Designing a nanobody against the N-terminal domain of a PadR-family regulator

The surface in play here is a mixed one: an exposed greasy patch, mostly on a helix, with charged side chains around its edge. It belongs to the N-terminal domain of a PadR-family transcription regulator, a family of DNA-binding proteins found in bacteria. The binder is a nanobody, a single antibody domain that reaches its target mainly through three loops, CDR1, CDR2 and CDR3.

Target sequence: MTFNTGAALLDAVVLAVVSKEGTYGYKITQDVRSIVEVSESTLYPVLRRLQKDSCLETYDMEFAGRNRRYYKITPNGMIRLDGYRREWKLYRKNIEHVLFGEN
Starting nanobody: QVQLQESGGGLVQAGGSLRLSCAASGRTDDLKFMAWFRQTPGKEREFVAAIYLKDGHPLYADSVKGRLTISRGNAKNTVSLQMNVLKPDDTAVYYCAAFGQDGPDNWTYWGQGTQVTVSS

Predicted complex (target, then binder):
Amino acid sequence: MTFNTGAALLDAVVLAVVSKEGTYGYKITQDVRSIVEVSESTLYPVLRRLQKDSCLETYDMEFAGRNRRYYKITPNGMIRLDGYRREWKLYRKNIEHVLFGEN
Amino acid sequence: QVQLQESGGGLVQAGGSLRLSCAASGRTDDLKFMAWFRQTPGKEREFVAAIYLKDGHPLYADSVKGRLTISRGNAKNTVSLQMNVLKPDDTAVYYCAAFGQDGPDNWTYWGQGTQVTVSS
């Protein structure tokens, strides 16, 4: 991929992935990495930041003798994701206007 | 469109209790969770509590943990907020909100708000 994913866009992608279904961190990183070229070492700080910002809720679940950290999107996270989607639509339209000369 | 009907606000003495209710109607097929927010004059709207409608999992702001309980109501797409041991700092307009997702699109609808006043 020639275009790099910026930090804000990465936050948006993570929120979108988690919004579909709450799940544990490894699954989230797998899903995001199927879309964008990023490392796990890049993604875990994003999860931590979004939790700190109250955009993700976490809880630990014991399953088969293992603790797994589950992430679910919160109301604040949905509001932030909605904002990212609106900003992306405008950004995309402006960029496409220049790249392709579209109206 | 989704319409939200809030009820149960009012005036109560410190240490007292109130129960807020909210019902969502309209196009609710993609409704994911419902929440309560509150706002005092001059401050930003603050998250209070939410509940995921599919599994009933509740979420609470740290400031209200242990005193407030959100639950699903008896009617479909209805939630309630039981508010116990109320403090003057809980005085605010309480807004119900409904959050949903239709494919890639999010939607959020807000109620008109109901005033809760806690006298000292």
């Amino acid at each position: 991929m020639t275009f790099n994913t910026g930090a804000a866009l990465l936050d948006a992608v993570v929120l979108a992935v988690v919004s579909k279904e709450g799940t544990y961190g490894y699954k989230i990183t797998q899903d995001v990495r199927s879309i964008v070229e990023v490392s796990e070492s890049t993604l875990y700080p994003v999860l931590r930041r979004l939790q700190k910002d109250s955009c993700l809720e976490t809880y630990d679940m014991e399953f088969a003798g293992r603790n797994r950290r589950y992430y679910k999107i919160t109301p604040n996270g949905m509001i932030r994701l909605d904002g990212y989607r609106r900003e992306w639509k405008l950004y995309r339209k402006n960029i496409e206007h220049v790249l392709f000369g579209e109206n | 469109q989704v319409q939200l009907q809030e009820s149960g606000g009012g005036l109560v003495q410190a240490g007292g209790s109130l129960r807020l209710s909210c019902a969502a109607s309209g196009r609710t097929d993609d409704l994911k969770f419902m929440a309560w927010f509150r706002q005092t004059p001059g401050k930003e709207r603050e998250f209070v509590a939410a509940i995921y409608l599919k599994d009933g999992h509740p979420l609470y702001a740290d400031s209200v943990k242990g005193r407030l309980t959100i639950s699903r109501g008896n009617a479909k797409n209805t939630v309630s907020l039981q508010m116990n041991v109320l403090k003057p700092d809980d005085t605010a307009v309480y807004y119900c909100a409904a959050f949903g997702q239709d494919g890639p699109d999010n939607w959020t609808y807000w109620g008109q708000g109901t005033q809760v006043t806690v006298s000292s």

Residues are counted straight along each chain, not by an antibody numbering scheme. In the starting model, the binder's F33, A35, F37, A50 and F99 gather around the target's P75, with M78 and I79 close by. At the edges, the binder's D55 pairs with the target's K72, and N106 bonds to R85.

The structures are computed, and so is every verdict on binding: each is a prediction drawn from a modelled interface, not a measurement. Each mutant starts from the running best. If it is predicted to do better, its edits are kept; if not, all of them are dropped.

Mutant 1. The edits are F33V in CDR1 with H57R and L59T in CDR2. F33 packs against the target's T74, P75 and M78, H57 against its Y59, and L59 against E57 and T74. Against the running best, F33V, H57R and L59T together are predicted to leave a poorer binder. The model doesn't place the new side chains reliably. One likely factor is L59T, which swaps a greasy side chain for a smaller, more polar one.

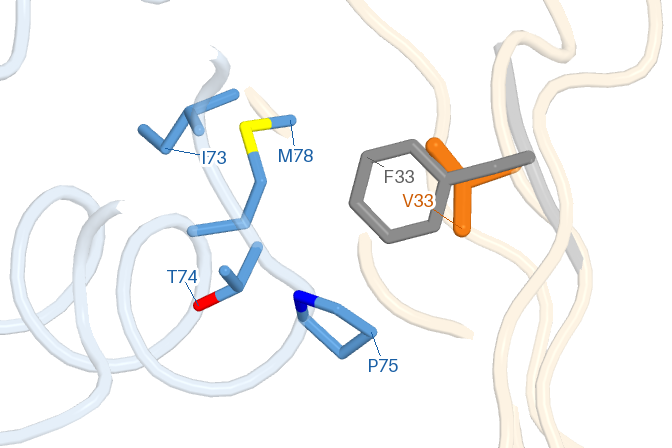
F33V laid onto the earlier design's pose, old side chain gray and new one orange, near the target's T74, P75 and M78 in blue. In every panel, a dashed line is a polar contact in that particular model; the text counts only contacts that most of the models share.

Mutant 2. L59Y comes with N106F and T108S in CDR3. L59 packs on the target's E57 and T74, N106 packs on M78 and bonds to R85, and T108 has no steady partner. Computationally, the binder carrying these edits compares unfavorably with the running best. No dependable placement emerges, and the old contacts don't show which edit is at fault.

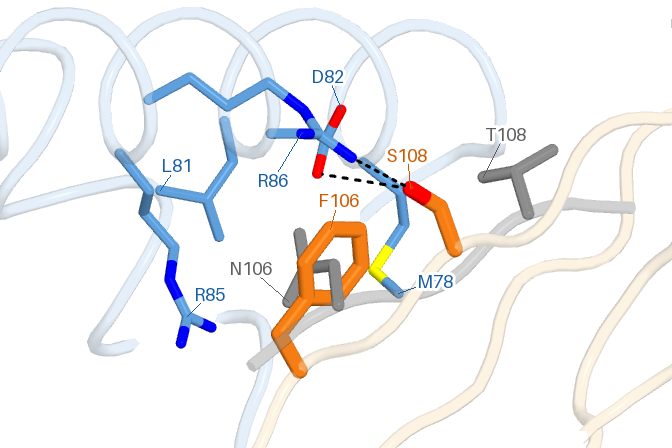
N106F and T108S near the target's M78, D82 and R85.

Mutant 3. The edits are F33Y, Y52R and F99N. F33 sits over the target's T74, P75 and M78. Y52, in CDR2, packs on K72, and its side chain bonds to the backbone of I73. F99, in CDR3, packs on P75, M78 and I79. For this variant, predicted binding strength shrinks sharply. The new contacts can't be read with confidence, but F99N probably hurts by putting a polar group into greasy surroundings.

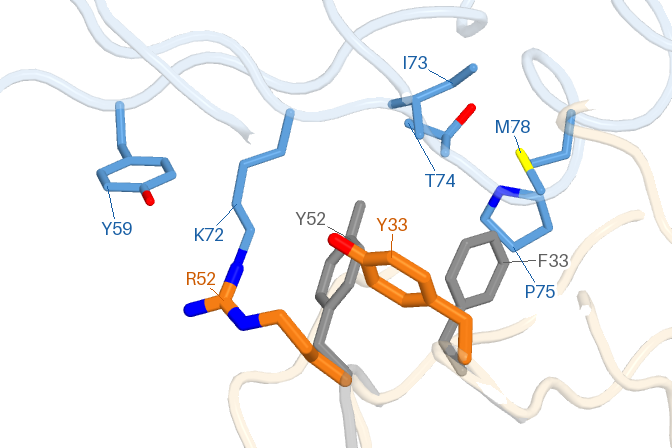
F33Y and Y52R laid onto the earlier design's pose, near the target's K72, I73 and P75.

Mutant 4. Here F33N, Y52F and N106S go in together. F33 and Y52 have the contacts just described, while N106 packs on the target's M78 and bonds to R85. Re: F33N, Y52F and N106S on this binder, the prediction is much looser binding to the target. The modelled pose is too uncertain to interpret. Y52F does remove the hydroxyl that tyrosine could use for its bond to I73, a plausible part of the loss.

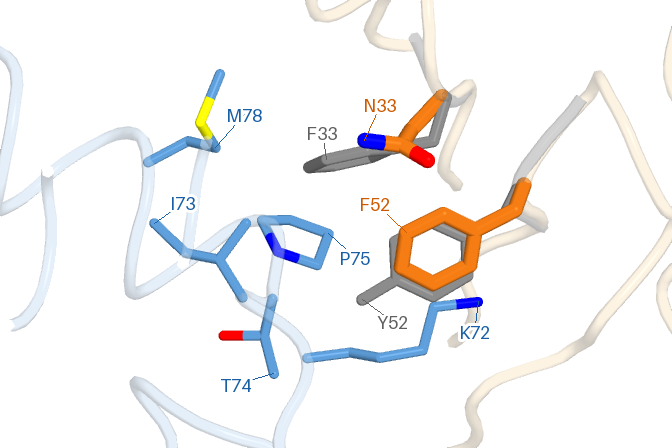
Y52F and F33N laid onto the earlier design's pose, near the target's K72, I73 and P75.

Mutant 5. K32N, H57W and D105H span all three loops. K32's side chain bonds to the backbone of the target's S19, H57 packs on its Y59, and D105 only grazes R85. Honestly, this mutant looks like a big step backward by prediction. Its contacts are unresolved, though D105H gives up a negative charge beside a positive arginine, which may contribute.

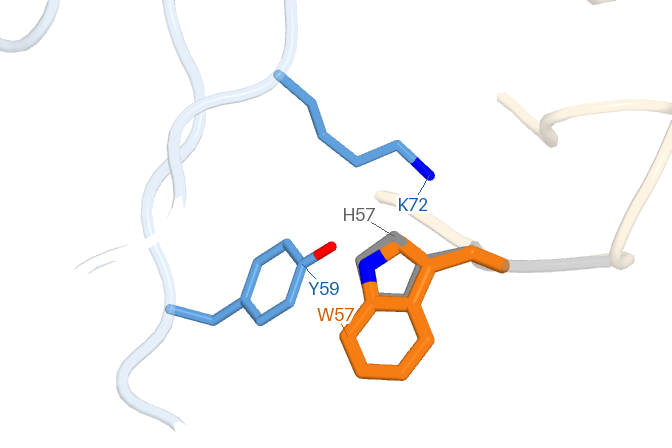
H57W laid onto the earlier design's pose, near the target's Y59 and K72.

Mutant 6. The edits are Y52D, H57K and F99Y. Y52 touches the target's K72 and I73, H57 its Y59, and F99 packs into P75, M78 and I79. For binding to the target, this combination is predicted to be detrimental. The model commits to no new contacts. F99Y may be part of the problem, since it adds a polar hydroxyl where the neighbors are mostly greasy.

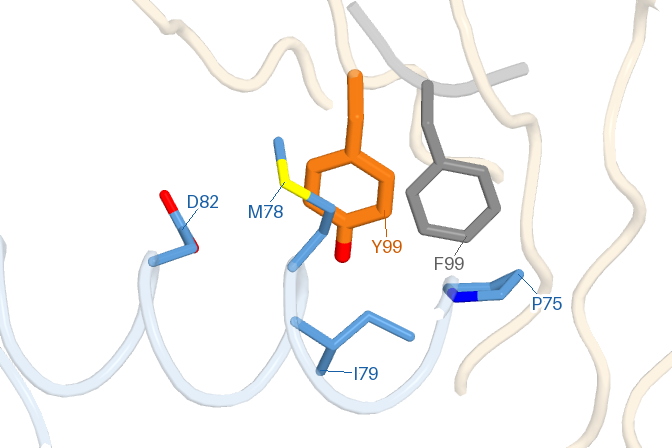
F99Y near the target's P75, M78 and I79.

Mutant 7. D55Q joins F99M and Q101T. D55 forms a salt bridge with the target's K72, F99 packs on P75, M78 and I79, and Q101 bonds to S19. Against the running best, D55Q, F99M and Q101T are predicted to leave a poorer binder. The new arrangement is unclear, but neutral glutamine can't keep a salt bridge, so D55Q is a reasonable suspect.

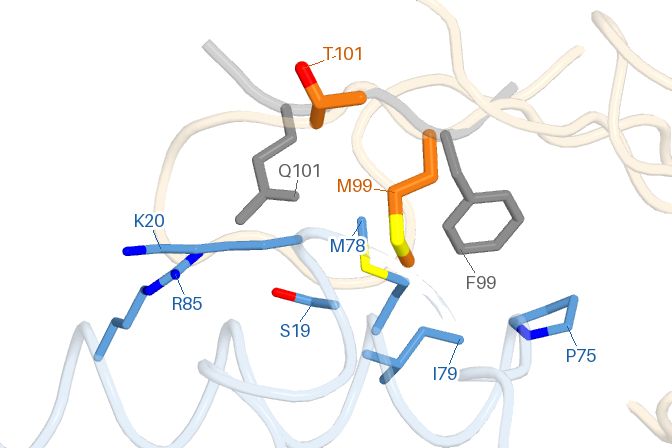
F99M and Q101T laid onto the earlier design's pose, near the target's S19, M78 and I79.

Mutant 8. Two phenylalanines become leucines, F33L and F99L. F33 packs on the target's T74, P75 and M78, and F99 on P75, M78 and I79. Computationally, the binder carrying F33L and F99L compares favorably with the running best, so both edits are carried forward. L99 keeps all three of F99's partners, while L33 keeps only P75. H57 loses Y59, and N106 no longer packs on M78. Perhaps smaller greasy side chains simply fit this patch better.

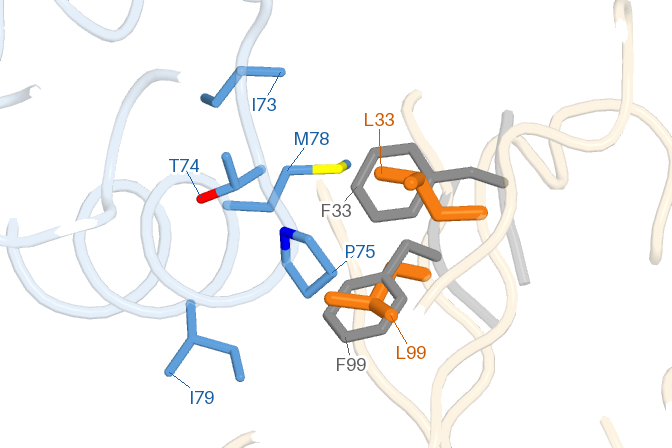
F33L and F99L near the target's P75, M78 and I79.

Mutant 9. L59Y and N106F return, now with W107Y. L59 packs on the target's E57 and T74. N106 packs on D82, and its side chain bonds to R85 and to the backbone of M78. W107 has no steady contact. For this variant, predicted binding strength grows, and all three edits are kept. Y59 now packs on T74 and P75, F106 on M78 and D82, and Y107 lightly meets D82 and R86. The pose shifts too: Y52 reaches P75 and T108 reaches I79, while K32 loses S19, and A35 and F37 lose P75. The aromatic rings at 59 and 106 probably help by broadening the packing.

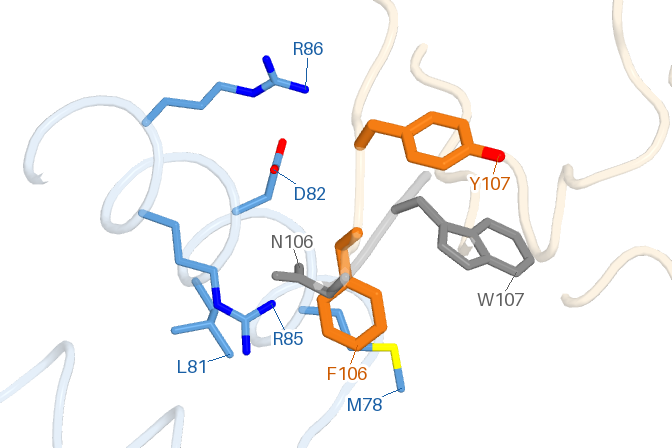
N106F and W107Y near the target's M78, D82 and R86.

Mutant 10. The edits are L99Y, F106Q and T108A. L99 packs on the target's M78 and I79, and F106 on M78 and D82. T108 packs on I79 and bonds to D82 through both backbone and side chain. Re: L99Y, F106Q and T108A on this binder, the prediction is far looser binding. The new contacts stay unresolved. T108A removes the hydroxyl behind the side-chain bond, one probable cost.

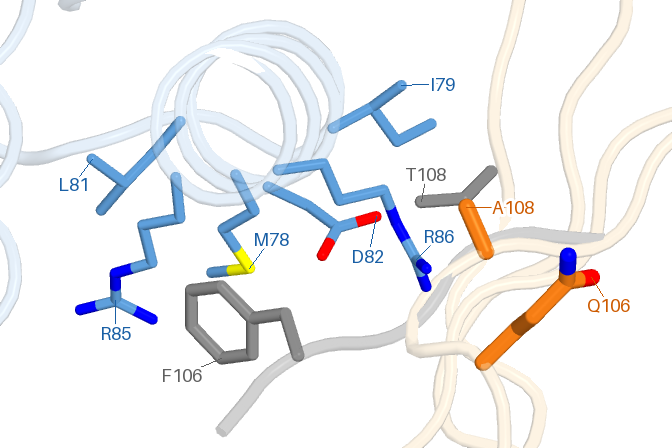
F106Q and T108A laid onto the earlier design's pose, near the target's M78, I79 and D82.

Mutant 11. Y59W is paired with F106I. Y59 packs on the target's T74 and P75, F106 on M78 and D82. Honestly, this mutant looks like a large step backward by prediction. W59 actually gains ground, packing on S54, T74 and P75 and bonding to E57. I106 touches L81, D82 and R85 but loses M78. That loss may matter, though the contacts don't explain so large a drop.

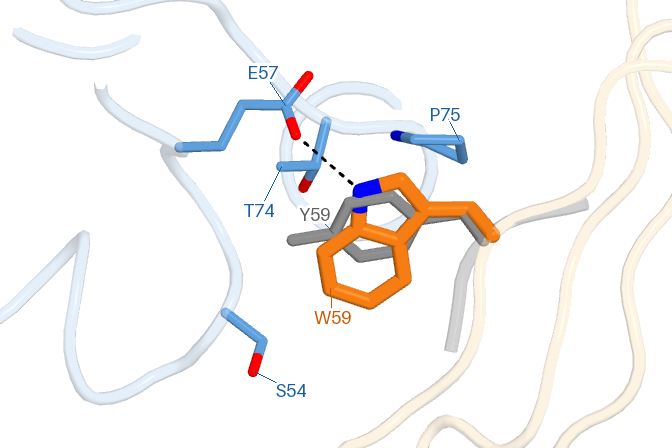
Y59W near the target's S54, E57, T74 and P75.

Mutant 12. F106I appears again, with Y52K and P104F. Y52 packs on the target's P75, P104's backbone bonds to R85, and F106 packs on M78 and D82. For binding to the target, this set is predicted to be strongly detrimental. The resulting pose can't be trusted in detail. Y52K likely costs something, trading an aromatic ring against proline for a flexible charged chain.

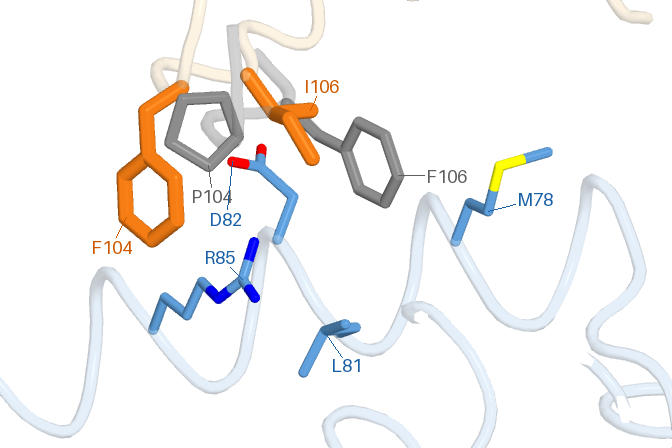
F106I and P104F near the target's M78, D82 and R85.

Mutant 13. The edits are A50I, Y52F and T108V. A50 and Y52 both pack on the target's P75, while T108 packs on I79 and bonds to D82. Against the running best, A50I, Y52F and T108V are predicted to leave a much poorer binder. Where the new side chains settle is uncertain. Valine is close to threonine in size but has no hydroxyl, so losing the side-chain bond to D82 is a fair guess at part of the cause.

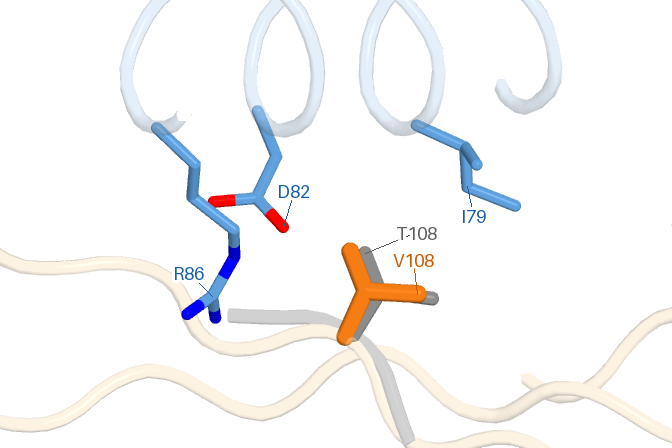
T108V laid onto the earlier design's pose, near the target's I79 and D82.

Mutant 14. K32F and L33Y bring two aromatics into CDR1. K32 only brushes the target's M78, and L33 packs on P75. Computationally, the binder carrying K32F and L33Y compares unfavorably with the running best. Yet F32 packs on M78, and Y33 on both P75 and M78. The visible cost is Y52's contact with P75, perhaps because the bulkier neighbors crowd it.

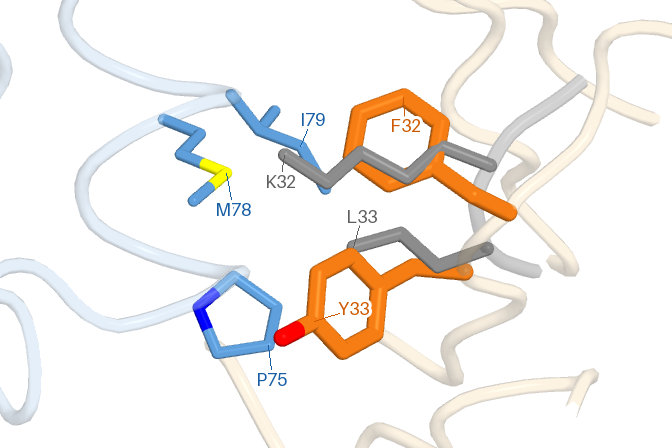
L33Y and K32F near the target's P75 and M78.

Mutant 15. All three edits trim side chains: L33A, L99V and T108S. L33 packs on the target's P75, L99 on M78 and I79, and T108 on I79, with bonds to D82. For this variant, predicted binding strength grows, and the three edits join the running best. A33 and V99 keep their predecessors' partners. S108 keeps I79 and both kinds of bond to D82, and adds a bond to R86. Y52 gains M78, D105 forms a salt bridge with R85, and F106 trades D82 for S19. Smaller side chains may let the loops settle closer.

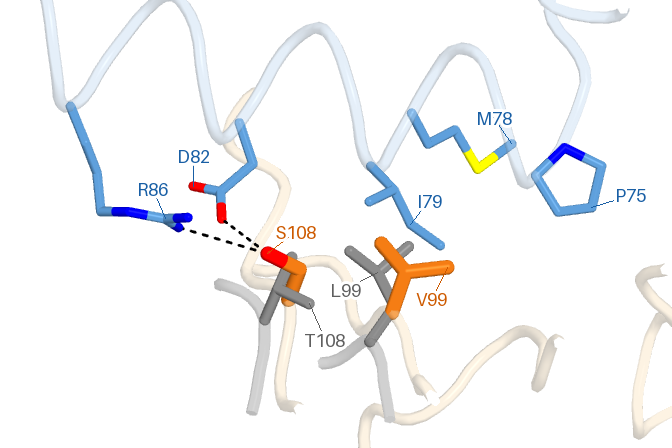
T108S and L99V near the target's M78, I79, D82 and R86.

Mutant 16. The edits are A33W and F106H. A33 packs on the target's P75, and F106 on S19, M78 and L81. Re: A33W and F106H on this binder, the prediction is far looser binding. The model offers no reliable view of either new side chain. Tryptophan is much larger than alanine, so crowding at 33 is a plausible cause.

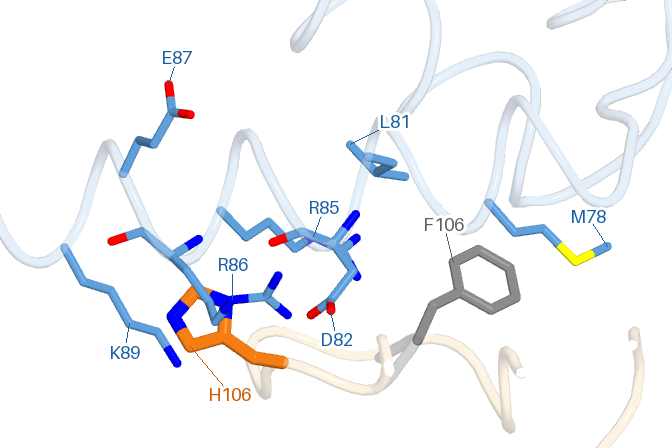
F106H laid onto the earlier design's pose, near the target's M78, L81 and D82.

Mutant 17. Three neighbors in CDR3 change: F106M, Y107R and S108N. F106 packs on the target's S19, M78 and L81, Y107 just meets D82, and S108 packs on I79 and D82 and bonds to D82 and R86. Honestly, this mutant looks like a large step backward by prediction. M106 makes only faint contact with M78, D82 and R85, and R107 stays marginal. N108 still bonds to D82 and reaches the backbone of I79, but loses R86. The weaker packing at 106 probably counts most visibly.

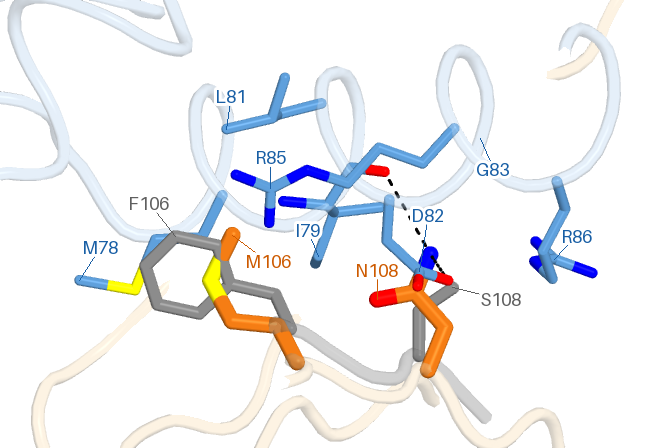
S108N and F106M near the target's M78, I79, D82 and R86.

Mutant 18. D105T is combined with S108P. D105 forms a salt bridge with the target's R85, and S108 bonds to D82 and R86 while packing on I79. For binding to the target, the pair is predicted to be severely detrimental. The new contacts can't be pinned down, but uncharged threonine cannot hold a salt bridge with R85, a likely part of the loss.

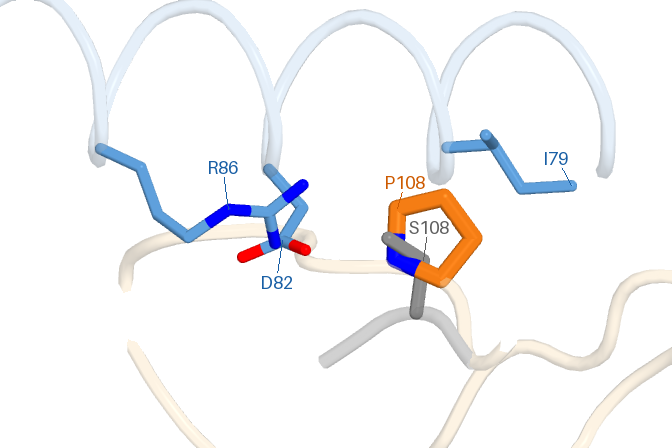
S108P laid onto the earlier design's pose, near the target's I79, D82 and R86.

The overall best is therefore the binder from mutant 15, predicted to be far better than the starting design. It carries F33A, L59Y, F99V, N106F, W107Y and T108S.

Final nanobody: QVQLQESGGGLVQAGGSLRLSCAASGRTDDLKAMAWFRQTPGKEREFVAAIYLKDGHPYYADSVKGRLTISRGNAKNTVSLQMNVLKPDDTAVYYCAAVGQDGPDFYSYWGQGTQVTVSS

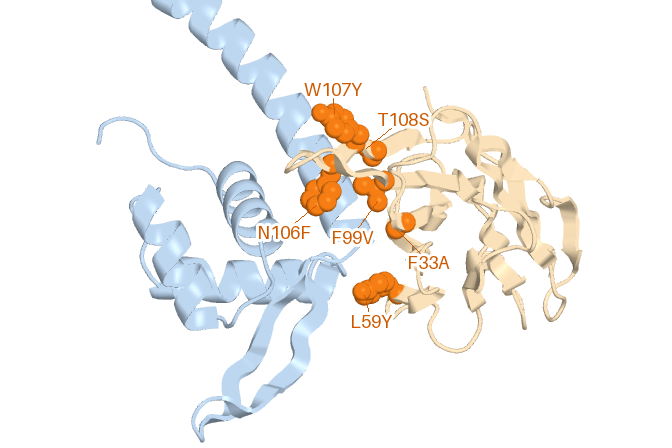
The whole final complex, target in pale blue and binder in pale orange, with the side chains that differ from the start as orange spheres.

What does this target want from a binder? The predictions favor small or medium greasy side chains over P75, M78 and I79. At 33, leucine and then alanine sit in improved designs, while tyrosine, tryptophan and asparagine appear only in losing ones. At 99, leucine and valine do well, and polar choices are best avoided. Valine at 33 and methionine at 99 also lost, but in mixed company, so greasiness alone is no guarantee.

Around that core, aromatics are favored at three positions: tyrosine at 52, tyrosine at 59 and phenylalanine at 106. No replacement of Y52 or F106 was predicted to help. Still, Y59 and F106 also featured in an early losing mutant, so their value seems to depend on the rest of the design.

At the charged edge, the predictions favor a small hydroxyl side chain at 108, facing D82 and R86, and an aspartate at 105 for R85. Alanine, valine, asparagine and proline at 108 all came in losing mutants. P104, whose backbone bonds to R85, is also best left alone. Since every mutant combined edits, these are leanings rather than proven single-residue effects.